Researcher: This site on ComFB, a late competence development protein from Thiorhodococcus, is an acidic loop between helices bearing both greasy and charged side chains. How can an antibody Fv cover it and compensate the charges it buries?

The target sequence: MPSNIGNYYERLVMECIREAIETDKAPDEAAYIEDLACVALNNLPPRYIRHSIDLASHLSDEEQDRMQRQVNEAVEKARMTIQRRSEDRDQNLD

The starting Fv, numbered sequentially along each chain: VH: QVQLVQSGAEVKKPGASVKVSCKASGYTFTEYYMTWVRQAPGQGLEWMGWIDPEDGETNYAQRLQGRVTMTTDTSTSTAYMELRSLRSDDTAVYYCARNRPAHEKNSNDRLGPWGQGTLVTVSS VL: DIQMTQSPSSLSASVGDRVTITCRASQSIDSRLNWYQQKPGKAPKLLISAAFLLHSGVPSRFSGSGSGTDFTLTISSLQPDDFATYYCQQGYNYPLTFGQGTKLEIK

Modeller: Every structure and binding outcome here comes from a prediction model, not from measurement. Antibody residues are marked heavy-chain or light-chain; unmarked residues are the target's. The starting design is the first running best.

Researcher: Does light-chain Ser56→Asp gain or lose affinity?

Modeller: It loses much predicted affinity. The serine hydrogen-bonds to Arg18 and Glu22, whereas the variant has no reliable pose. A carboxylate beside Glu22 is probably repelled.

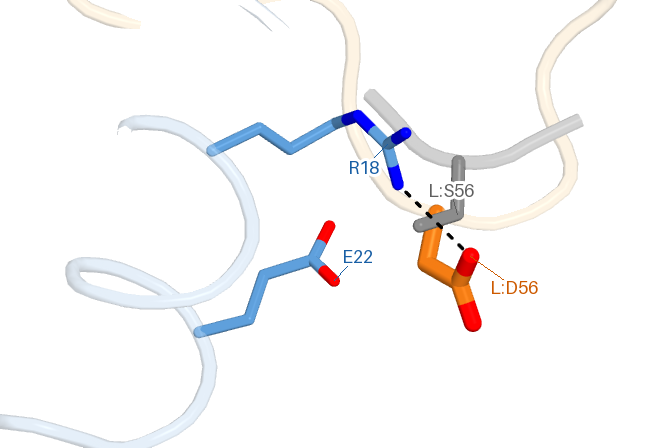
Light-chain Ser56→Asp near Arg18 and Glu22, with the old side chain gray, the new orange and target residues blue. Each close-up shows one of several predicted models, with close polar atoms joined by dashes; the description keeps to bonds found in a majority of the models.

Researcher: What does heavy-chain His103→Tyr do to binding?

Modeller: It severely impairs modelled binding. This CDR-H3 histidine touches and hydrogen-bonds to Asp24. With tyrosine the pose is uncertain; perhaps the larger ring does not fit.

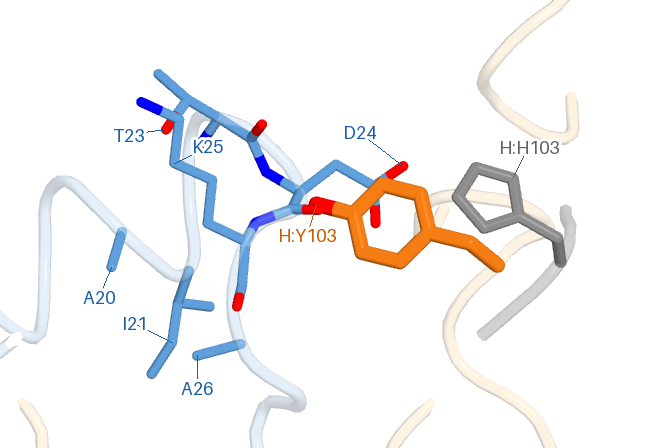
Heavy-chain His103→Tyr near Asp24 and Lys25, overlaid on the earlier pose.

Researcher: Gain, loss or no change from light-chain Leu53→Ile?

Modeller: A large predicted loss. The CDR-L2 leucine rests against Arg18, and its isomer yields no dependable pose. Both are greasy, so side-chain shape may be the issue.

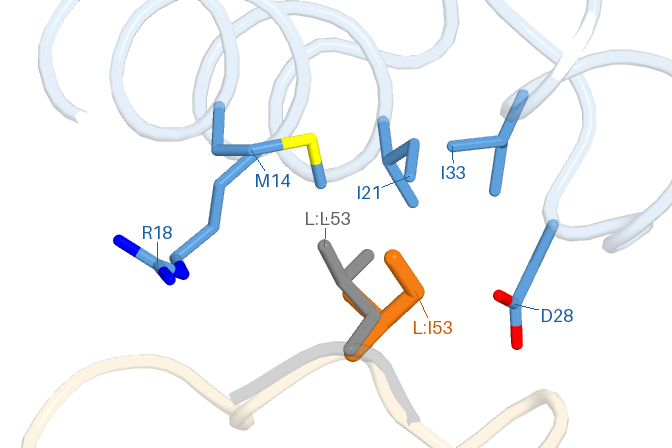
Light-chain Leu53→Ile near Arg18, Ile21 and Ile33.

Researcher: Is the binder improved by light-chain Phe52→Gly?

Modeller: It appears not; predicted binding worsens. The ring covers Ala30, Ile33 and Glu34 on a helix. Glycine leaves the pose unsettled, presumably because that cover is gone.

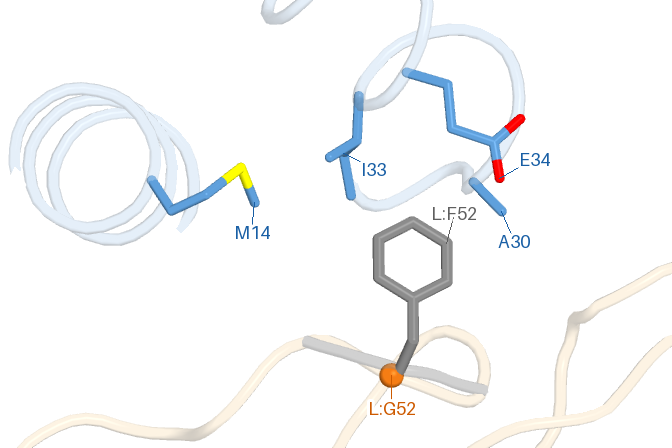
Light-chain Phe52→Gly near Ala30, Ile33 and Glu34.

Researcher: Is heavy-chain Tyr32→His + light-chain Ser31→Arg + light-chain Phe52→Leu stronger or weaker than the running best?

Modeller: Much weaker, by prediction. The tyrosine grazes Glu22 through Asp24, the serine grazes Ala30, and the phenylalanine covers the helix. No trustworthy pose remains, and the three effects cannot be separated.

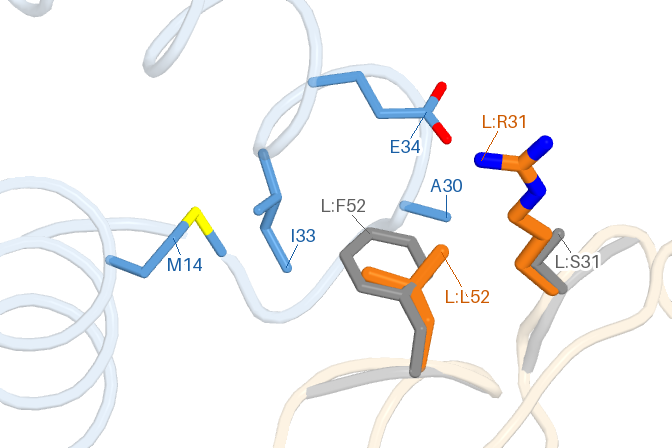
Light-chain Phe52→Leu + Ser31→Arg near Ala30 and Ile33, overlaid on the earlier pose.

Researcher: Is heavy-chain Glu104→Tyr worse at binding?

Modeller: No, it is predicted to be better. The glutamate touches Pro27 but puts negative charge near Asp24. Tyrosine lies against Ala26 and Pro27 and hydrogen-bonds to the Asp24 and Ala26 backbone. That, with less repulsion, probably outweighs losing the heavy-chain His103 contacts with Asp24 and a heavy-chain Asn108 bond to Asp28. This becomes the running best.

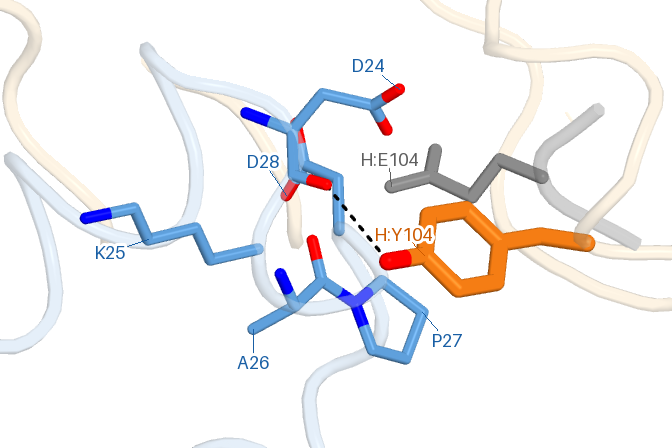
Heavy-chain Glu104→Tyr near Asp24, Ala26 and Pro27.

Researcher: Does light-chain His55→Arg gain or lose affinity?

Modeller: It gains predicted affinity and is carried forward. In the running best, the histidine only brushes Arg18, Glu22 and Asp28. Arginine lies against Glu22 and forms salt bridges with both acids, so length and positive charge seem to suit this spot. Light-chain Leu53 also picks up Ile33.

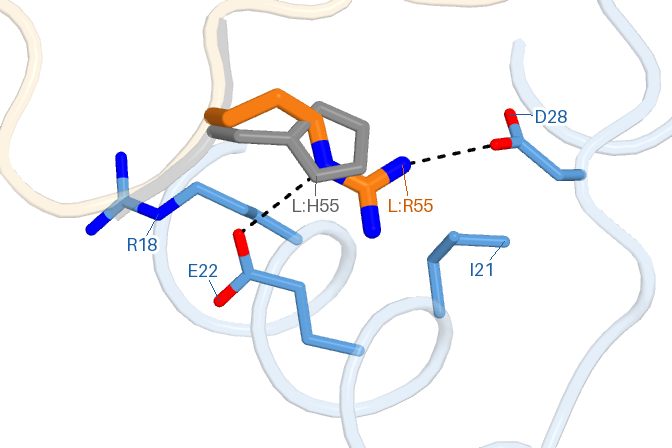
Light-chain His55→Arg near Glu22 and Asp28.

Researcher: What does heavy-chain Arg98→Asn + light-chain Ala50→Tyr + light-chain Ser56→Trp do?

Modeller: It greatly impairs predicted binding, and the antibody docks differently. Light-chain position 50 leaves Ala30 and skims Asp65. The tryptophan trades Arg18 and Glu22 for Ala20, Asp24, Ala26, Pro27 and Arg79. Heavy-chain position 98 has no stable contact either way. Added bulk may be responsible, though no mutation is isolated.

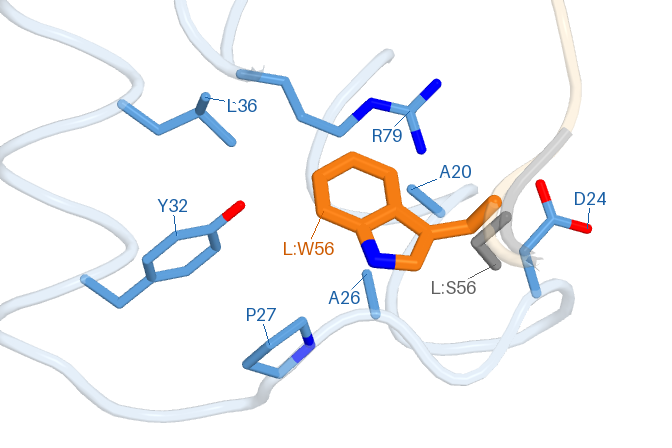
Light-chain Ser56→Trp near Asp24, Pro27 and Arg79, with the earlier binder overlaid on the variant's pose.

Researcher: Gain, loss or no change from light-chain Phe52→Asn?

Modeller: A predicted loss. Asparagine keeps none of the ring's contacts with Ala30, Ile33 and Glu34, and light-chain Leu53 loses Ile33. As with glycine, missing hydrophobic surface is the likely cause.

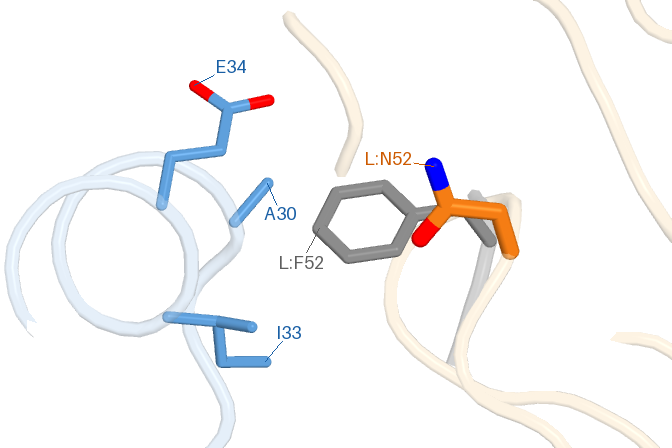
Light-chain Phe52→Asn near Ala30, Ile33 and Glu34.

Researcher: Does light-chain Ala50→Asn improve the binder?

Modeller: Apparently not; modelled binding worsens. Alanine simply touches Ala30. Asparagine adds Glu29 and hydrogen bonds to Asp28 and the Ala30 backbone, while heavy-chain Asn108 gains a backbone bond to Asp28. But light-chain Leu53 loses Ile33 and light-chain Ser56 loses Arg18. The new bonds may not repay the disturbed packing.

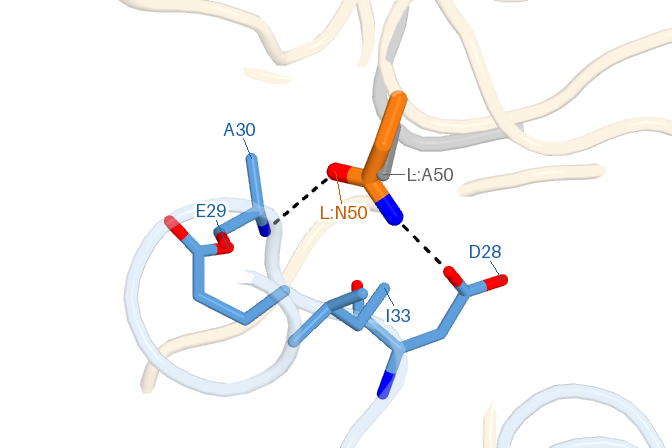
Light-chain Ala50→Asn near Asp28, Glu29 and Ala30.

Researcher: Is heavy-chain Asn99→Ser + His103→Ser + Asp109→Ile stronger or weaker?

Modeller: Neither; it is predicted to be about on par, and the running best stays. Of the three, only the histidine reaches the target, faintly at Asp24, and no replacement holds a contact. Heavy-chain Asn108 and Arg110 gain contacts at Asp28, the latter also at Ile21, while light-chain Ser56 loses Arg18.

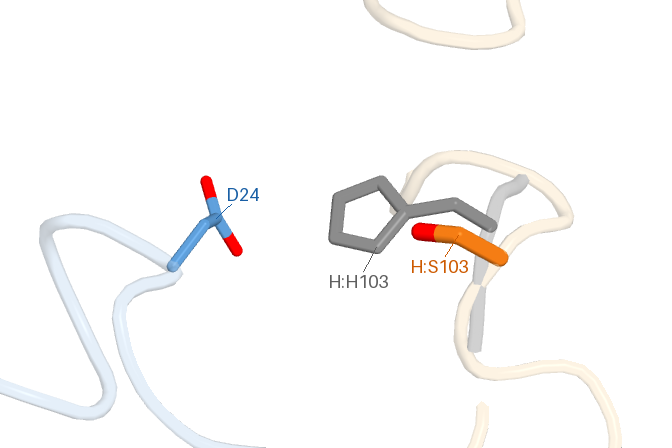
Heavy-chain His103→Ser near Asp24.

Researcher: Is heavy-chain Arg110→His + light-chain Ser31→Val + light-chain Phe52→Trp worse at binding?

Modeller: Yes, far worse in the prediction, with no credible pose. The arginine's salt bridges to Asp24 and Asp28 and the phenylalanine's fit on the helix are both at stake, whereas the serine hardly meets Ala30. The blame cannot be apportioned.

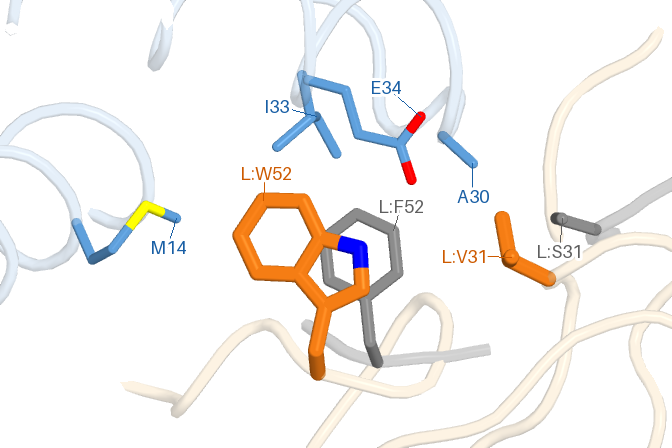
Light-chain Phe52→Trp + Ser31→Val near Ala30, Ile33 and Glu34.

Researcher: Does heavy-chain Tyr32→Asp + heavy-chain Asn108→Met + light-chain Ser49→Ile gain or lose affinity?

Modeller: Predicted affinity falls sharply, and the pose is unresolved. The original residues hydrogen-bond to Asp24, Glu29 and Asp28, respectively. Offering those acids another acid and two greasy side chains plausibly hurts, though the mutations are only assessed together.

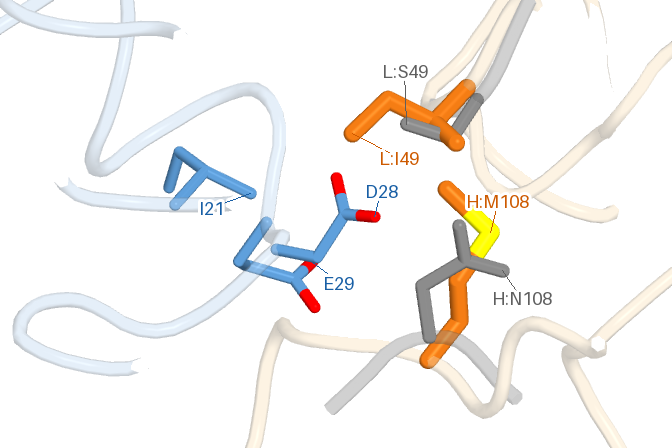
Heavy-chain Asn108→Met + light-chain Ser49→Ile near Asp28 and Glu29, overlaid on the earlier pose.

Researcher: What does light-chain Ser31→Gly do?

Modeller: It leaves predicted binding about unchanged and is not kept. Either residue only skims Ala30, suggesting a peripheral position. Heavy-chain Ser107 gains a hydrogen bond to Glu29, while heavy-chain Tyr104 loses its bond to Asp24.

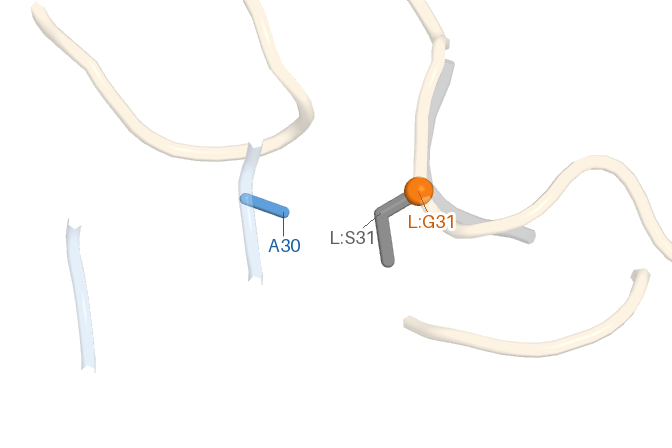
Light-chain Ser31→Gly near Ala30.

Researcher: Gain, loss or no change from heavy-chain Pro101→Lys?

Modeller: A large computed loss. Proline sits against Asp24; lysine finds no lasting partner. Heavy-chain Arg100 gains a salt bridge to Asp24, but heavy-chain Tyr104 loses both bonds to the target backbone and heavy-chain Asn108 its bond to Glu29. Proline's rigidity probably holds CDR-H3 in shape.

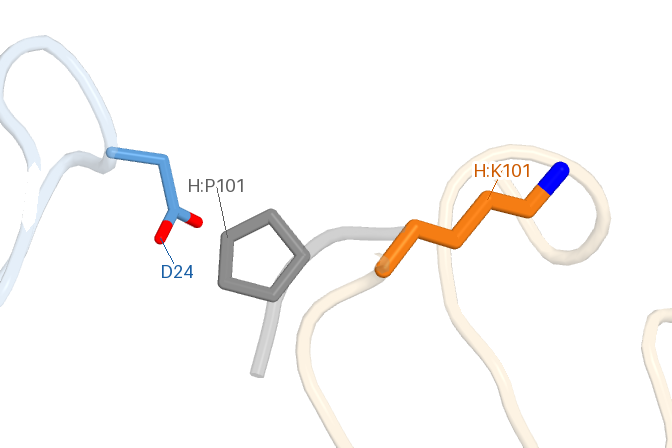
Heavy-chain Pro101→Lys near Asp24.

Researcher: Is the binder improved by light-chain Leu53→Phe?

Modeller: It seems not; expected binding worsens. Both side chains touch Arg18, Ile21 and Ile33, but light-chain Ser56 loses a hydrogen bond to Glu22. Together with the isoleucine trial, this suggests a spot that suits leucine's shape.

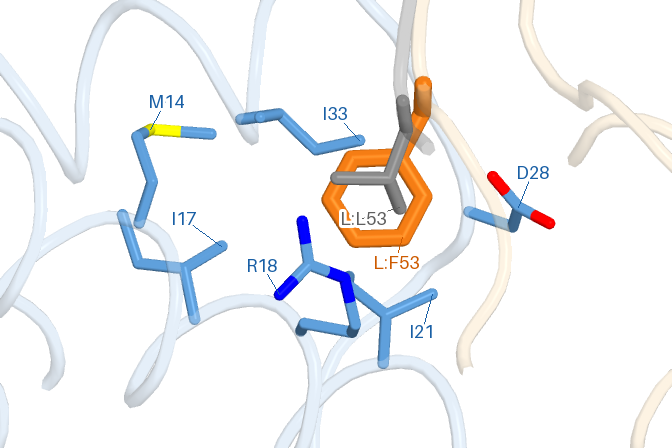
Light-chain Leu53→Phe near Arg18, Ile21 and Ile33.

Researcher: Is heavy-chain Ala102→Lys + His103→Lys + Asp109→Ile stronger or weaker?

Modeller: Stronger, by prediction, and all three are carried forward. Heavy-chain Lys103 hydrogen-bonds to the Asp24 backbone, where histidine made only a glancing contact; the other two positions still lack stable contacts. Heavy-chain Tyr104 gains packing with Asp24 and heavy-chain Asn108 a backbone bond to Asp28, although light-chain Leu53 loses Ile33 and light-chain Ser56 loses Arg18. A more positive CDR-H3 may complement the acidic loop, but no single mutation can take the credit.

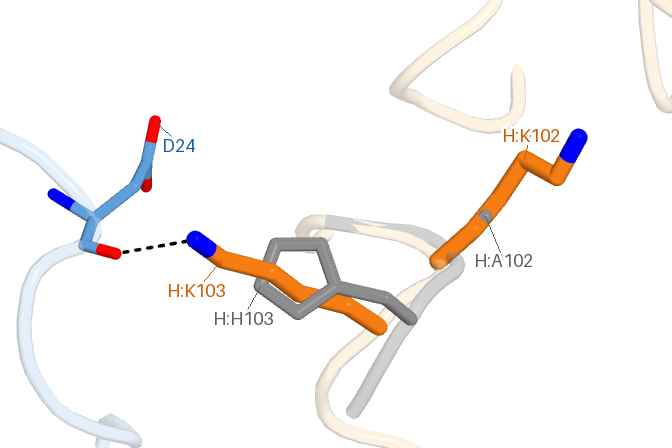
Heavy-chain His103→Lys + Ala102→Lys near Asp24.

Researcher: Is light-chain Ser56→Val worse at binding?

Modeller: No, it is modelled as equivalent, so serine stays. Valine exchanges the hydrogen bonds to Glu22 for packing against Arg18 and Glu22. Heavy-chain Arg98 gains a salt bridge to Asp24, while heavy-chain Lys103 loses its bond there and light-chain Arg55 its packing on Glu22. The serine's bonds look replaceable, which points to charge as aspartate's problem.

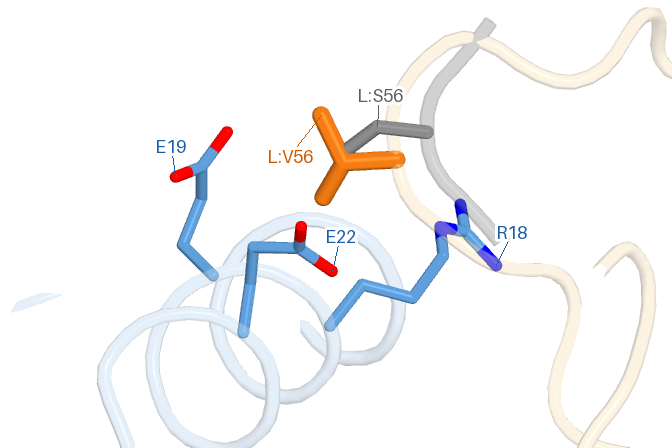
Light-chain Ser56→Val near Arg18 and Glu22.

Researcher: Which design is best overall?

Modeller: The one combining heavy-chain Ala102→Lys + His103→Lys + Glu104→Tyr + Asp109→Ile with light-chain His55→Arg. Its predicted binding is far better than the start's, and its interface is modelled with confidence.

Its sequence: VH: QVQLVQSGAEVKKPGASVKVSCKASGYTFTEYYMTWVRQAPGQGLEWMGWIDPEDGETNYAQRLQGRVTMTTDTSTSTAYMELRSLRSDDTAVYYCARNRPKKYKNSNIRLGPWGQGTLVTVSS VL: DIQMTQSPSSLSASVGDRVTITCRASQSIDSRLNWYQQKPGKAPKLLISAAFLLRSGVPSRFSGSGSGTDFTLTISSLQPDDFATYYCQQGYNYPLTFGQGTKLEIK

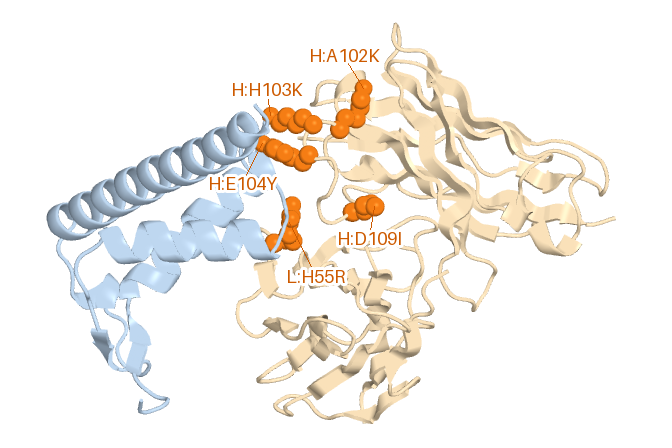
The final complex, with the target pale blue, the binder pale orange and the mutated side chains as orange spheres.

Researcher: What does this target want from a binder?

Modeller: The predictions favor positive or hydrogen-bonding partners for its acids. Light-chain Arg55 bridges Glu22 and Asp28, supported by heavy-chain Arg110 and light-chain Ser49 at Asp28, and light-chain Arg32 at Glu29. Along Asp24 to Pro27, they favor heavy-chain Tyr104, which both packs and bonds to backbone, with rigid heavy-chain Pro101 and with heavy-chain Tyr32 and Lys103 as hydrogen-bond partners.

On the helices they favor fitted hydrophobic side chains: light-chain Phe52 over Ala30, Ile33 and Glu34, light-chain Leu53 against Arg18 and Ile21, and small light-chain Ala50. Light-chain position 56 accepts serine or valine. They disfavor acids beside Glu22 or Asp24, tyrosine at heavy-chain position 103, stripping or reshaping the hydrophobic contacts, and adding positive charge at the expense of heavy-chain Pro101.